Client: My target is a TNase-like domain-containing protein from Arcobacteraceae, possibly just one domain of it: MFIKKISTLIFIGLLSYLQADVLKGKVVGISDGDTIKILTQDDKLYKIRLNDIDAPEKSQAFGNKSKENLSNYIFGRYVTVEYKNIDRYQRILGTVYYQGEDINIQQVKDGFAWVYKQYSNKIEYYKAEVEAKATKRGLWMDNNPIEPWNYRKKNK

The starting design is a 66-residue minibinder: VETEAQLLWRALMFRNRRGDLDGFYEELRRAAALASGEGDASDFDPDDDDDFRSAFQSARRLARER

The two are predicted to dock like this:
């Protein structure tokens, strides 16, 4: 009669490789309607780009209103950021949650951001955009709103 | 007895806690002026990453020194 053995070491190894990328902190800056800064508990300042959406540029119609809408939800609040990517400019490309609510989609629902990267796995974002258009929320009050990516090309 | 830098940091945190973005950015402009010693910071842009980081980090550092 010998052995039972080694299963504990295997479980520890598996846990370390399944870790999700999550950042938590207080919102200390709103740069525009899709870009924020957070301060983490260890006093590090991170720039967060709200993934999957594109807000009007600051110089564009509804740019300041989009920024204000985001600020009203989260400035001075503690948020959770779920992310997979950091870009070459050290921006965390993530989904921002406040009290369990997805703030990225909320900008779309309110008509202060476009769905940016045609990801089919974010079907709820497209549904939110369709509804915001149909109810003429925010930027959709304009009959001919200009997409931020086209605005950037035109105004370089 | 708090220093000017400590009072400024408390004002920043108060504005942040109350969700007052515009007031927070006004205080951050004052922090930039204090850190530079020039007194006006008229070209400060809180939406510029370098300006924001410089002012925010300096305000925190100066408040902690004395």
């Amino acid at each position: 009669m010998f052995i039972k053995k080694i299963s504990t070491l295997i479980f520890i190894g598996l846990l370390s490789y399944l870790q999700a990328d999550v950042l938590k902190g207080k919102v200390v800056g709103i740069s525009d309607g899709d870009t924020i800064k957070i301060l983490t508990q260890d006093d590090k300042l991170y720039k967060i780009r709200l993934n999957d959406i594109d807000a009007p540029e600051k110089s564009q119609a509804f740019g300041n209103k989009s920024k204000e809408n985001l600020s009203n939800y989260i400035f001075g609040r503690y948020v959770t950021v779920e992310y997979k990517n950091i870009d070459r400019y050290q921006r965390i490309l993530g989904t921002v949650y406040y009290q369990g609510e997805d703030i990225n989609i909320q900008q779309v629902k309110d008509g202060f951001a476009w769905v940016y990267k045609q990801y089919s796995n974010k079907i709820e974002y497209y549904k939110a955009e369709v509804e915001a258009k149909a109810t003429k929320r925010g930027l959709w009050m304009d009959n001919n709103p200009i997409e931020p990516w086209n605005y950037r090309k035109k105004n370089k | 007895v708090e220093t000017e830098a400590q009072l400024l940091w408390r004002a920043l945190m108060f504005r942040n806690r109350r969700g007052d973005l515009d007031g927070f950015y006004e205080e951050l402009r004052r922090a930039a002026a204090l850190a530079s010693g020039e007194g006006d910071a008229s070209d400060f842009d809180p939406d510029d990453d370098d300006d924001f980081r410089s002012a925010f980090q300096s305000a925190r550092r100066l408040a902690r020194e004395r």

How does it sit?

Consultant: Every structure and binding effect here comes from computation, not measurement. The binder's N16, L21 and F24 gather around target F75, while its F52 and F56 cover a hydrophobic patch formed by target V28, L39 and L45. Binder Y25 hydrogen-bonds to the backbone of target I30. Binder D47 and D49 pair with target lysines, and binder R60 and R64 with target D43.

Client: Take R to F at position 15 and D to N at position 49. R15 grazes target F75; D49 salt-bridges target K37 and K47. What happens to the interaction?

Consultant: It is predicted to loosen greatly, with no reliable pose. Neutralizing D49 probably costs its salt bridges, though either replacement could be responsible.

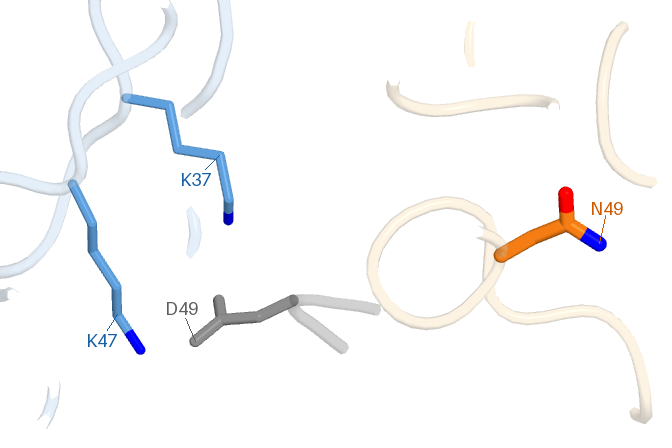
D to N at position 49 overlaid on the earlier pose, with the old side chain gray, the new orange, and target K37 and K47 blue. Here and below, any dashes link polar atoms that lie close in one sampled model; the text counts only contacts that most of the models share.

Client: Would F to P at position 24 and R to Q at position 60 strengthen the grip? F24 touches target F75; R60 pairs with target D43.

Consultant: No, the predicted grip is far weaker. Proline likely disrupts the binder's second helix, and glutamine cannot keep the salt bridge.

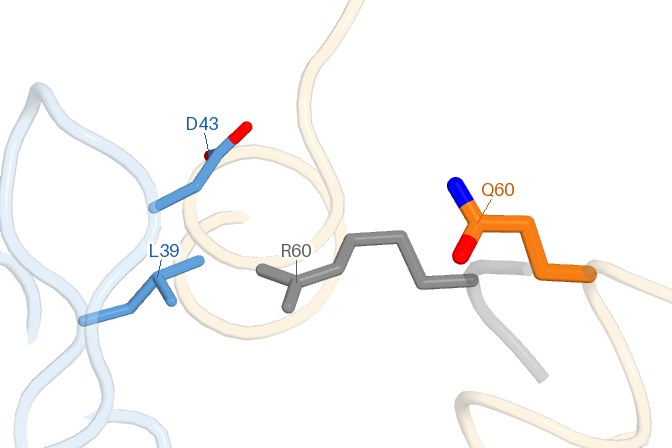
R to Q at position 60, overlaid near target L39 and D43.

Client: Is F to M at position 24 with D to Y at position 47 a gain or a loss? F24 meets target F75; D47 touches target S31 and pairs with K58 and K67.

Consultant: A large predicted loss. Methionine gives up ring-to-ring packing, and tyrosine may be too bulky for that polar loop site.

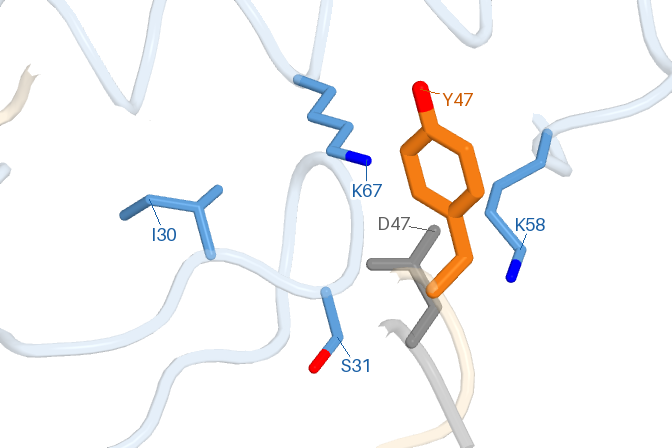
D to Y at position 47, overlaid near target I30, S31, K58 and K67.

Client: Before I order N to E at position 16 and D to E at position 47, do they hurt binding? N16 hydrogen-bonds to target V27's backbone; D47 has those lysine partners.

Consultant: Yes, predicted binding suffers badly. A charge beside target F75 may be unwelcome, and the longer acid at binder position 47 may fit poorly.

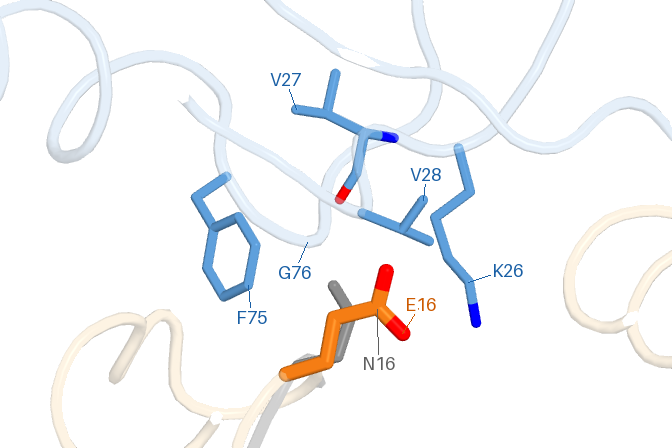
N to E at position 16, overlaid near target K26, V27, V28 and F75.

Client: Say what N to F at position 16 and Q to F at position 57 do. N16 contacts target V27 and F75; Q57 just brushes target L45.

Consultant: They greatly tighten the modelled interaction, and this candidate becomes the working design. F16 trades the backbone hydrogen bond for packing against target K26, V28, F75 and G76, while F57 rests on target L39 and D43. Binder D47 gains hydrogen bonds to target S31 and K47 but loses its salt bridge to K67. Burying more surface probably helps, though neither ring can be credited alone.

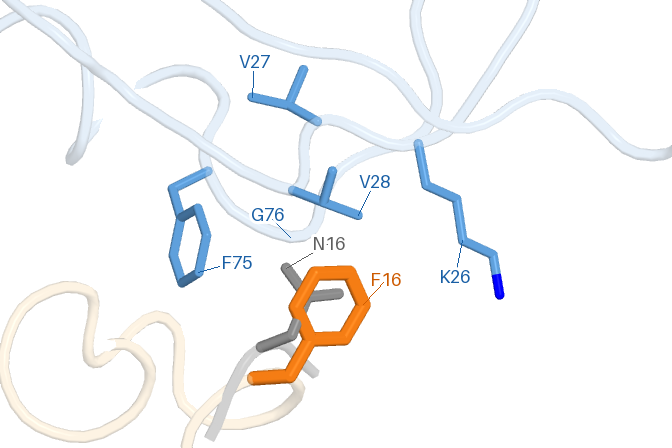
N to F at position 16, with target K26, V27, V28, F75 and G76.

Client: Would F to Q at position 52 and R to E at position 60 strengthen that grip? F52 lies against target V28, K37 and L45; R60 pairs with target D43.

Consultant: No, the computed grip weakens sharply. Glutamine likely covers the hydrophobic patch poorly, and glutamate would face a like charge.

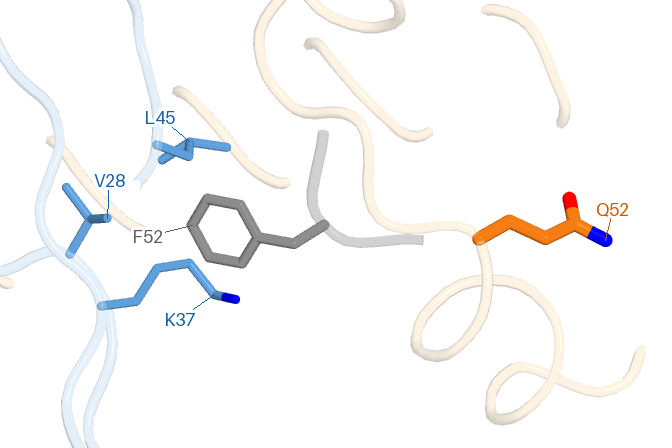
F to Q at position 52, overlaid near target V28, K37 and L45.

Client: Gain or loss for F to H at position 16 and F to V at position 57? F16 spans target V28 and F75; F57 meets target L39 and D43.

Consultant: A heavy predicted loss. Histidine is more polar and valine shorter, so both may give up useful packing.

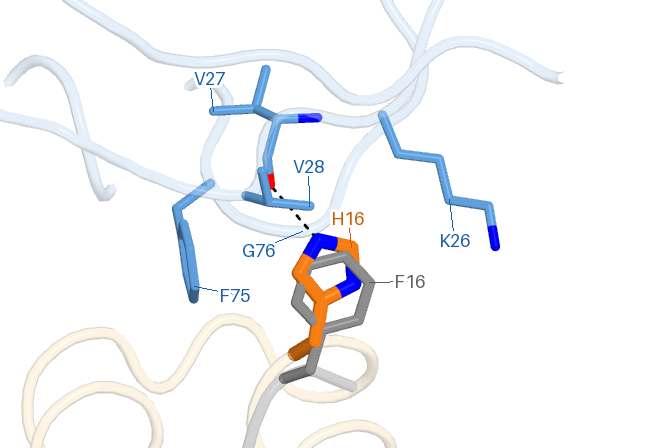
F to H at position 16, with target K26, V28, F75 and G76.

Client: Would ordering D to E at position 49 and F to H at position 56 hurt binding? D49 pairs with target K37 and K47; F56 touches target L39.

Consultant: Yes, binding is expected to suffer severely. The acid keeps its charge, so its extra length, or histidine's polarity against leucine, may be the trouble.

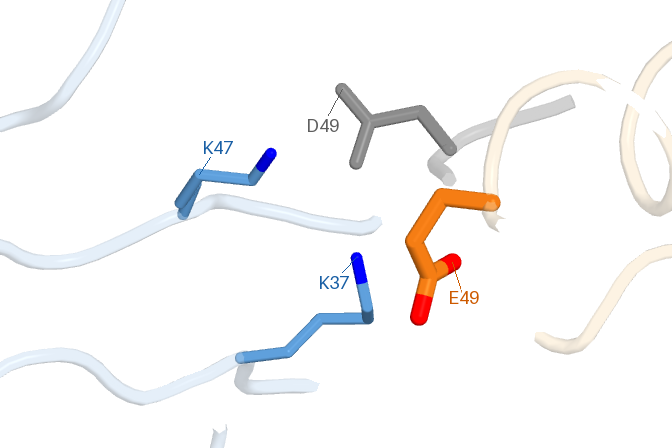
D to E at position 49, overlaid near target K37 and K47.

Client: What do F to Y at position 16 and D to Y at position 20 do? F16 contacts target K26, V28, F75 and G76; D20 hardly reaches target F75.

Consultant: They loosen the predicted interaction drastically. The added hydroxyl at binder position 16 may not fit, or Y20 may disturb its loop; the contacts don't settle it.

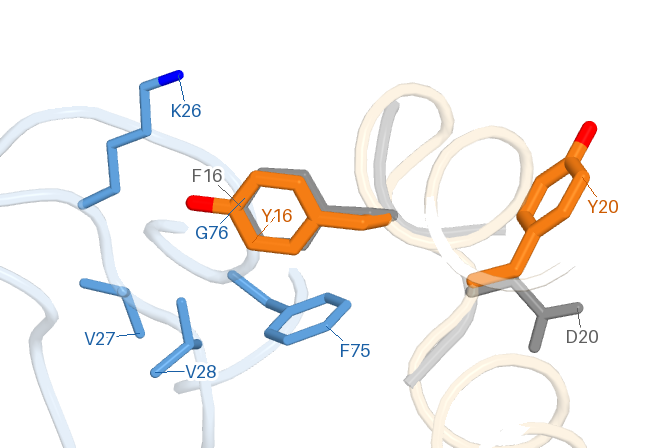
F to Y at position 16 and D to Y at position 20, with target K26, V28, F75 and G76.

Client: Would G to K at position 19 and D to N at position 47 strengthen the grip? G19 skims target F75; D47 hydrogen-bonds to target S31 and K47 and pairs with K58.

Consultant: Yes, predicted binding strengthens, and both join the working design. K19 lies against target G76 and R77. N47 keeps the hydrogen bond to target S31 without the lysine contacts, suggesting that a charge there is dispensable.

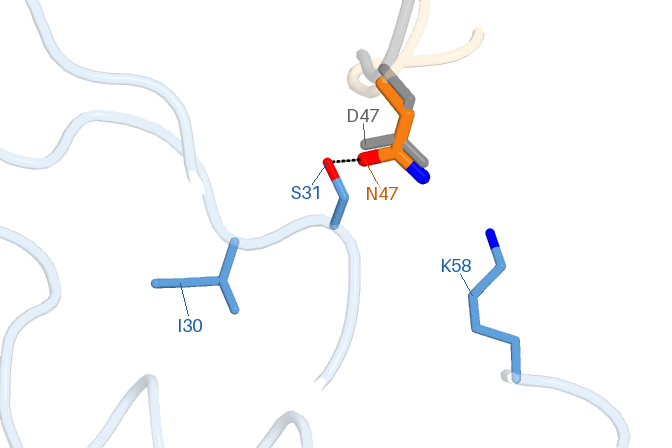
D to N at position 47, with target I30, S31 and K58.

Client: Is N to T at position 47 with R to H at position 60 a gain or a loss? N47 hydrogen-bonds to target S31; R60 pairs with target D43.

Consultant: A large computed loss. Branched threonine may misplace the hydrogen bond, and histidine, shorter and mostly neutral, probably cannot replace arginine's salt bridge.

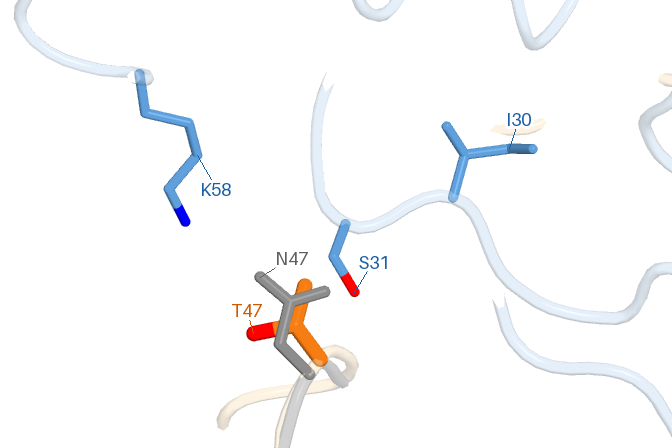
N to T at position 47, overlaid near target I30, S31 and K58.

Client: Before I order D to F at position 20 and F to L at position 52, do they hurt? D20 grazes target F75; F52 covers target V28, K37 and L45.

Consultant: Yes, predicted binding falls steeply. Leucine may cover less of the patch than a ring does, while F20 could unsettle the binder's loop.

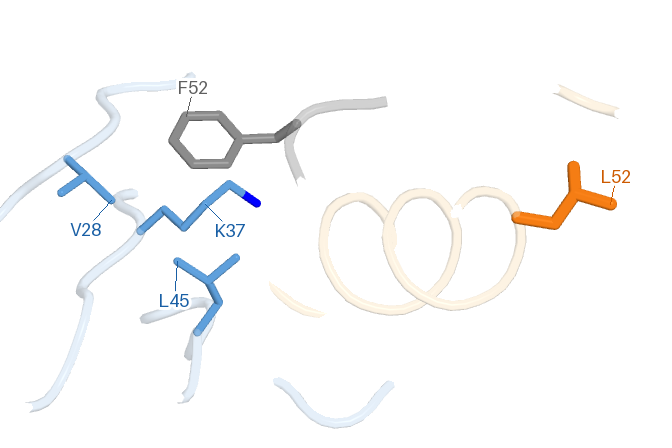
F to L at position 52, overlaid near target V28, K37 and L45.

Client: Say what L to H at position 21 and F to V at position 24 do. Both old residues touch target F75, and L21 also meets target I30.

Consultant: The modelled interaction becomes far looser. A more polar residue and a smaller one likely open up the hydrophobic cluster around target F75.

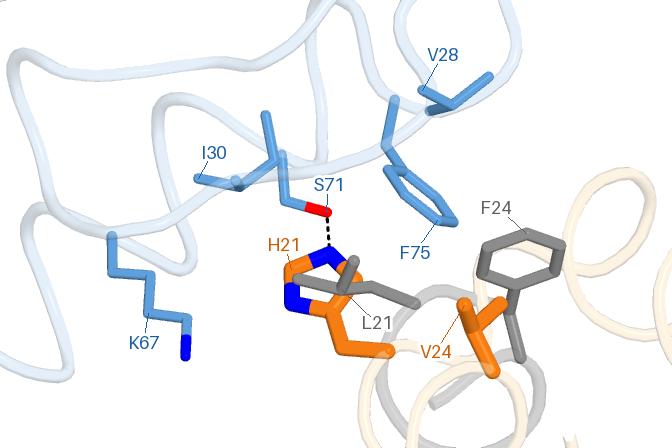
L to H at position 21 and F to V at position 24, with target V28, I30, K67, S71 and F75.

Client: Would D to Q at position 20 and F to L at position 56 improve the grip? D20 only brushes target F75; F56 rests on target L39.

Consultant: No, the predicted grip is much weaker. Leucine may reach less well, or D20 may support the binder's loop; these sparse contacts explain little.

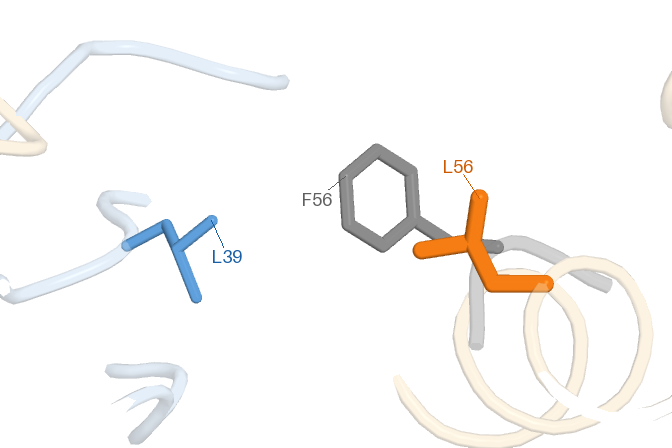
F to L at position 56, overlaid near target L39.

Client: Gain or loss for F to W at position 52 and R to E at position 53? F52 covers target V28, K37 and L45; R53 touches target L45.

Consultant: A predicted gain, and both enter the working design. W52 keeps that packing and adds a hydrogen bond to target V28's backbone, while E53 still touches target L45. Binder N47 gains a backbone hydrogen bond to target K37, and target L45 gains contact with binder D49 but loses F57. Tryptophan's broad ring and NH donor plausibly help, though E53 may contribute.

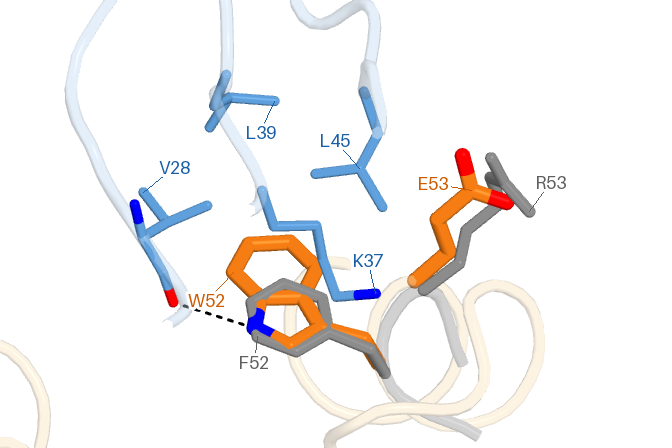
F to W at position 52 and R to E at position 53, with target V28, K37, L39 and L45.

Client: If I order R to Y at position 15 and N to D at position 47, does binding suffer? R15 has no lasting target contact; N47 hydrogen-bonds to target S31 and K37.

Consultant: Yes, greatly, according to the prediction. Earlier working designs accommodate D47, so Y15 may be the cause, but the contacts don't explain it.

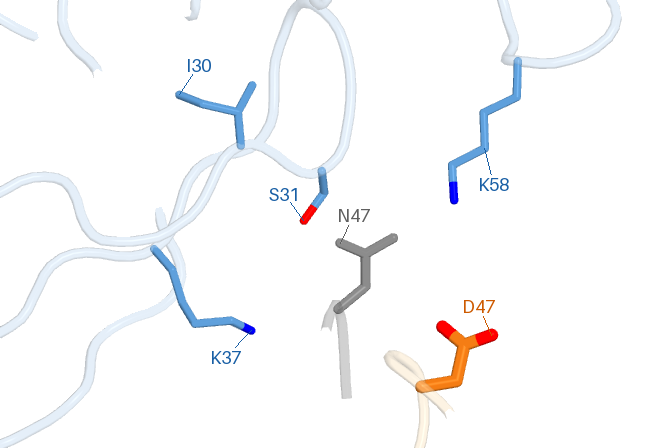
N to D at position 47, overlaid near target I30, S31, K37 and K58.

Client: Which design comes out best?

Consultant: The one carrying F16, K19, N47, W52, E53 and F57, predicted to bind far better than the start, with a confidently modelled interface: VETEAQLLWRALMFRFRRKDLDGFYEELRRAAALASGEGDASDFDPNDDDDWESAFFSARRLARER

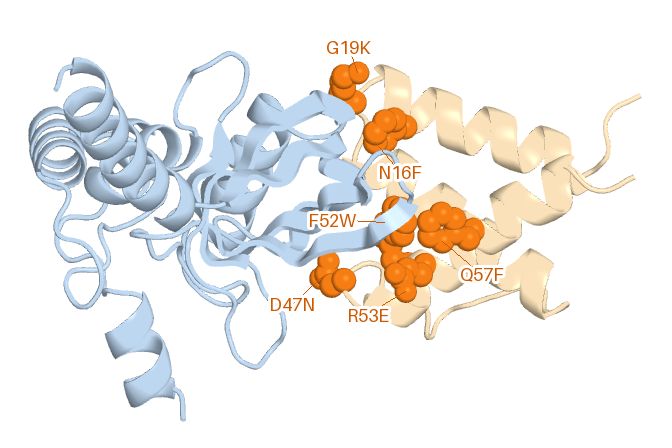
The final complex, with the target pale blue, the binder pale orange and side chains that differ from the start as orange spheres.

Client: So what does this target want?

Consultant: The predictions favor hydrophobic cover on two neighboring patches: binder F16, L21 and F24 around target F75, and aromatic W52 and F56 over target V28, L39 and L45. Binder K19 and F57 extend the packing to target R77 and D43, respectively. They also favor hydrogen bonds from binder Y25, N47 and W52, an aspartate at 49 facing target K37, and an arginine at 60 facing target D43.

They disfavor shrinking the hydrophobic residues or making them more polar, putting proline in the second helix, and removing the charge at binder position 49 or 60. Every candidate that replaces binder R15 or D20 also fares poorly. Since all replacements come in pairs, each single-position preference remains an inference.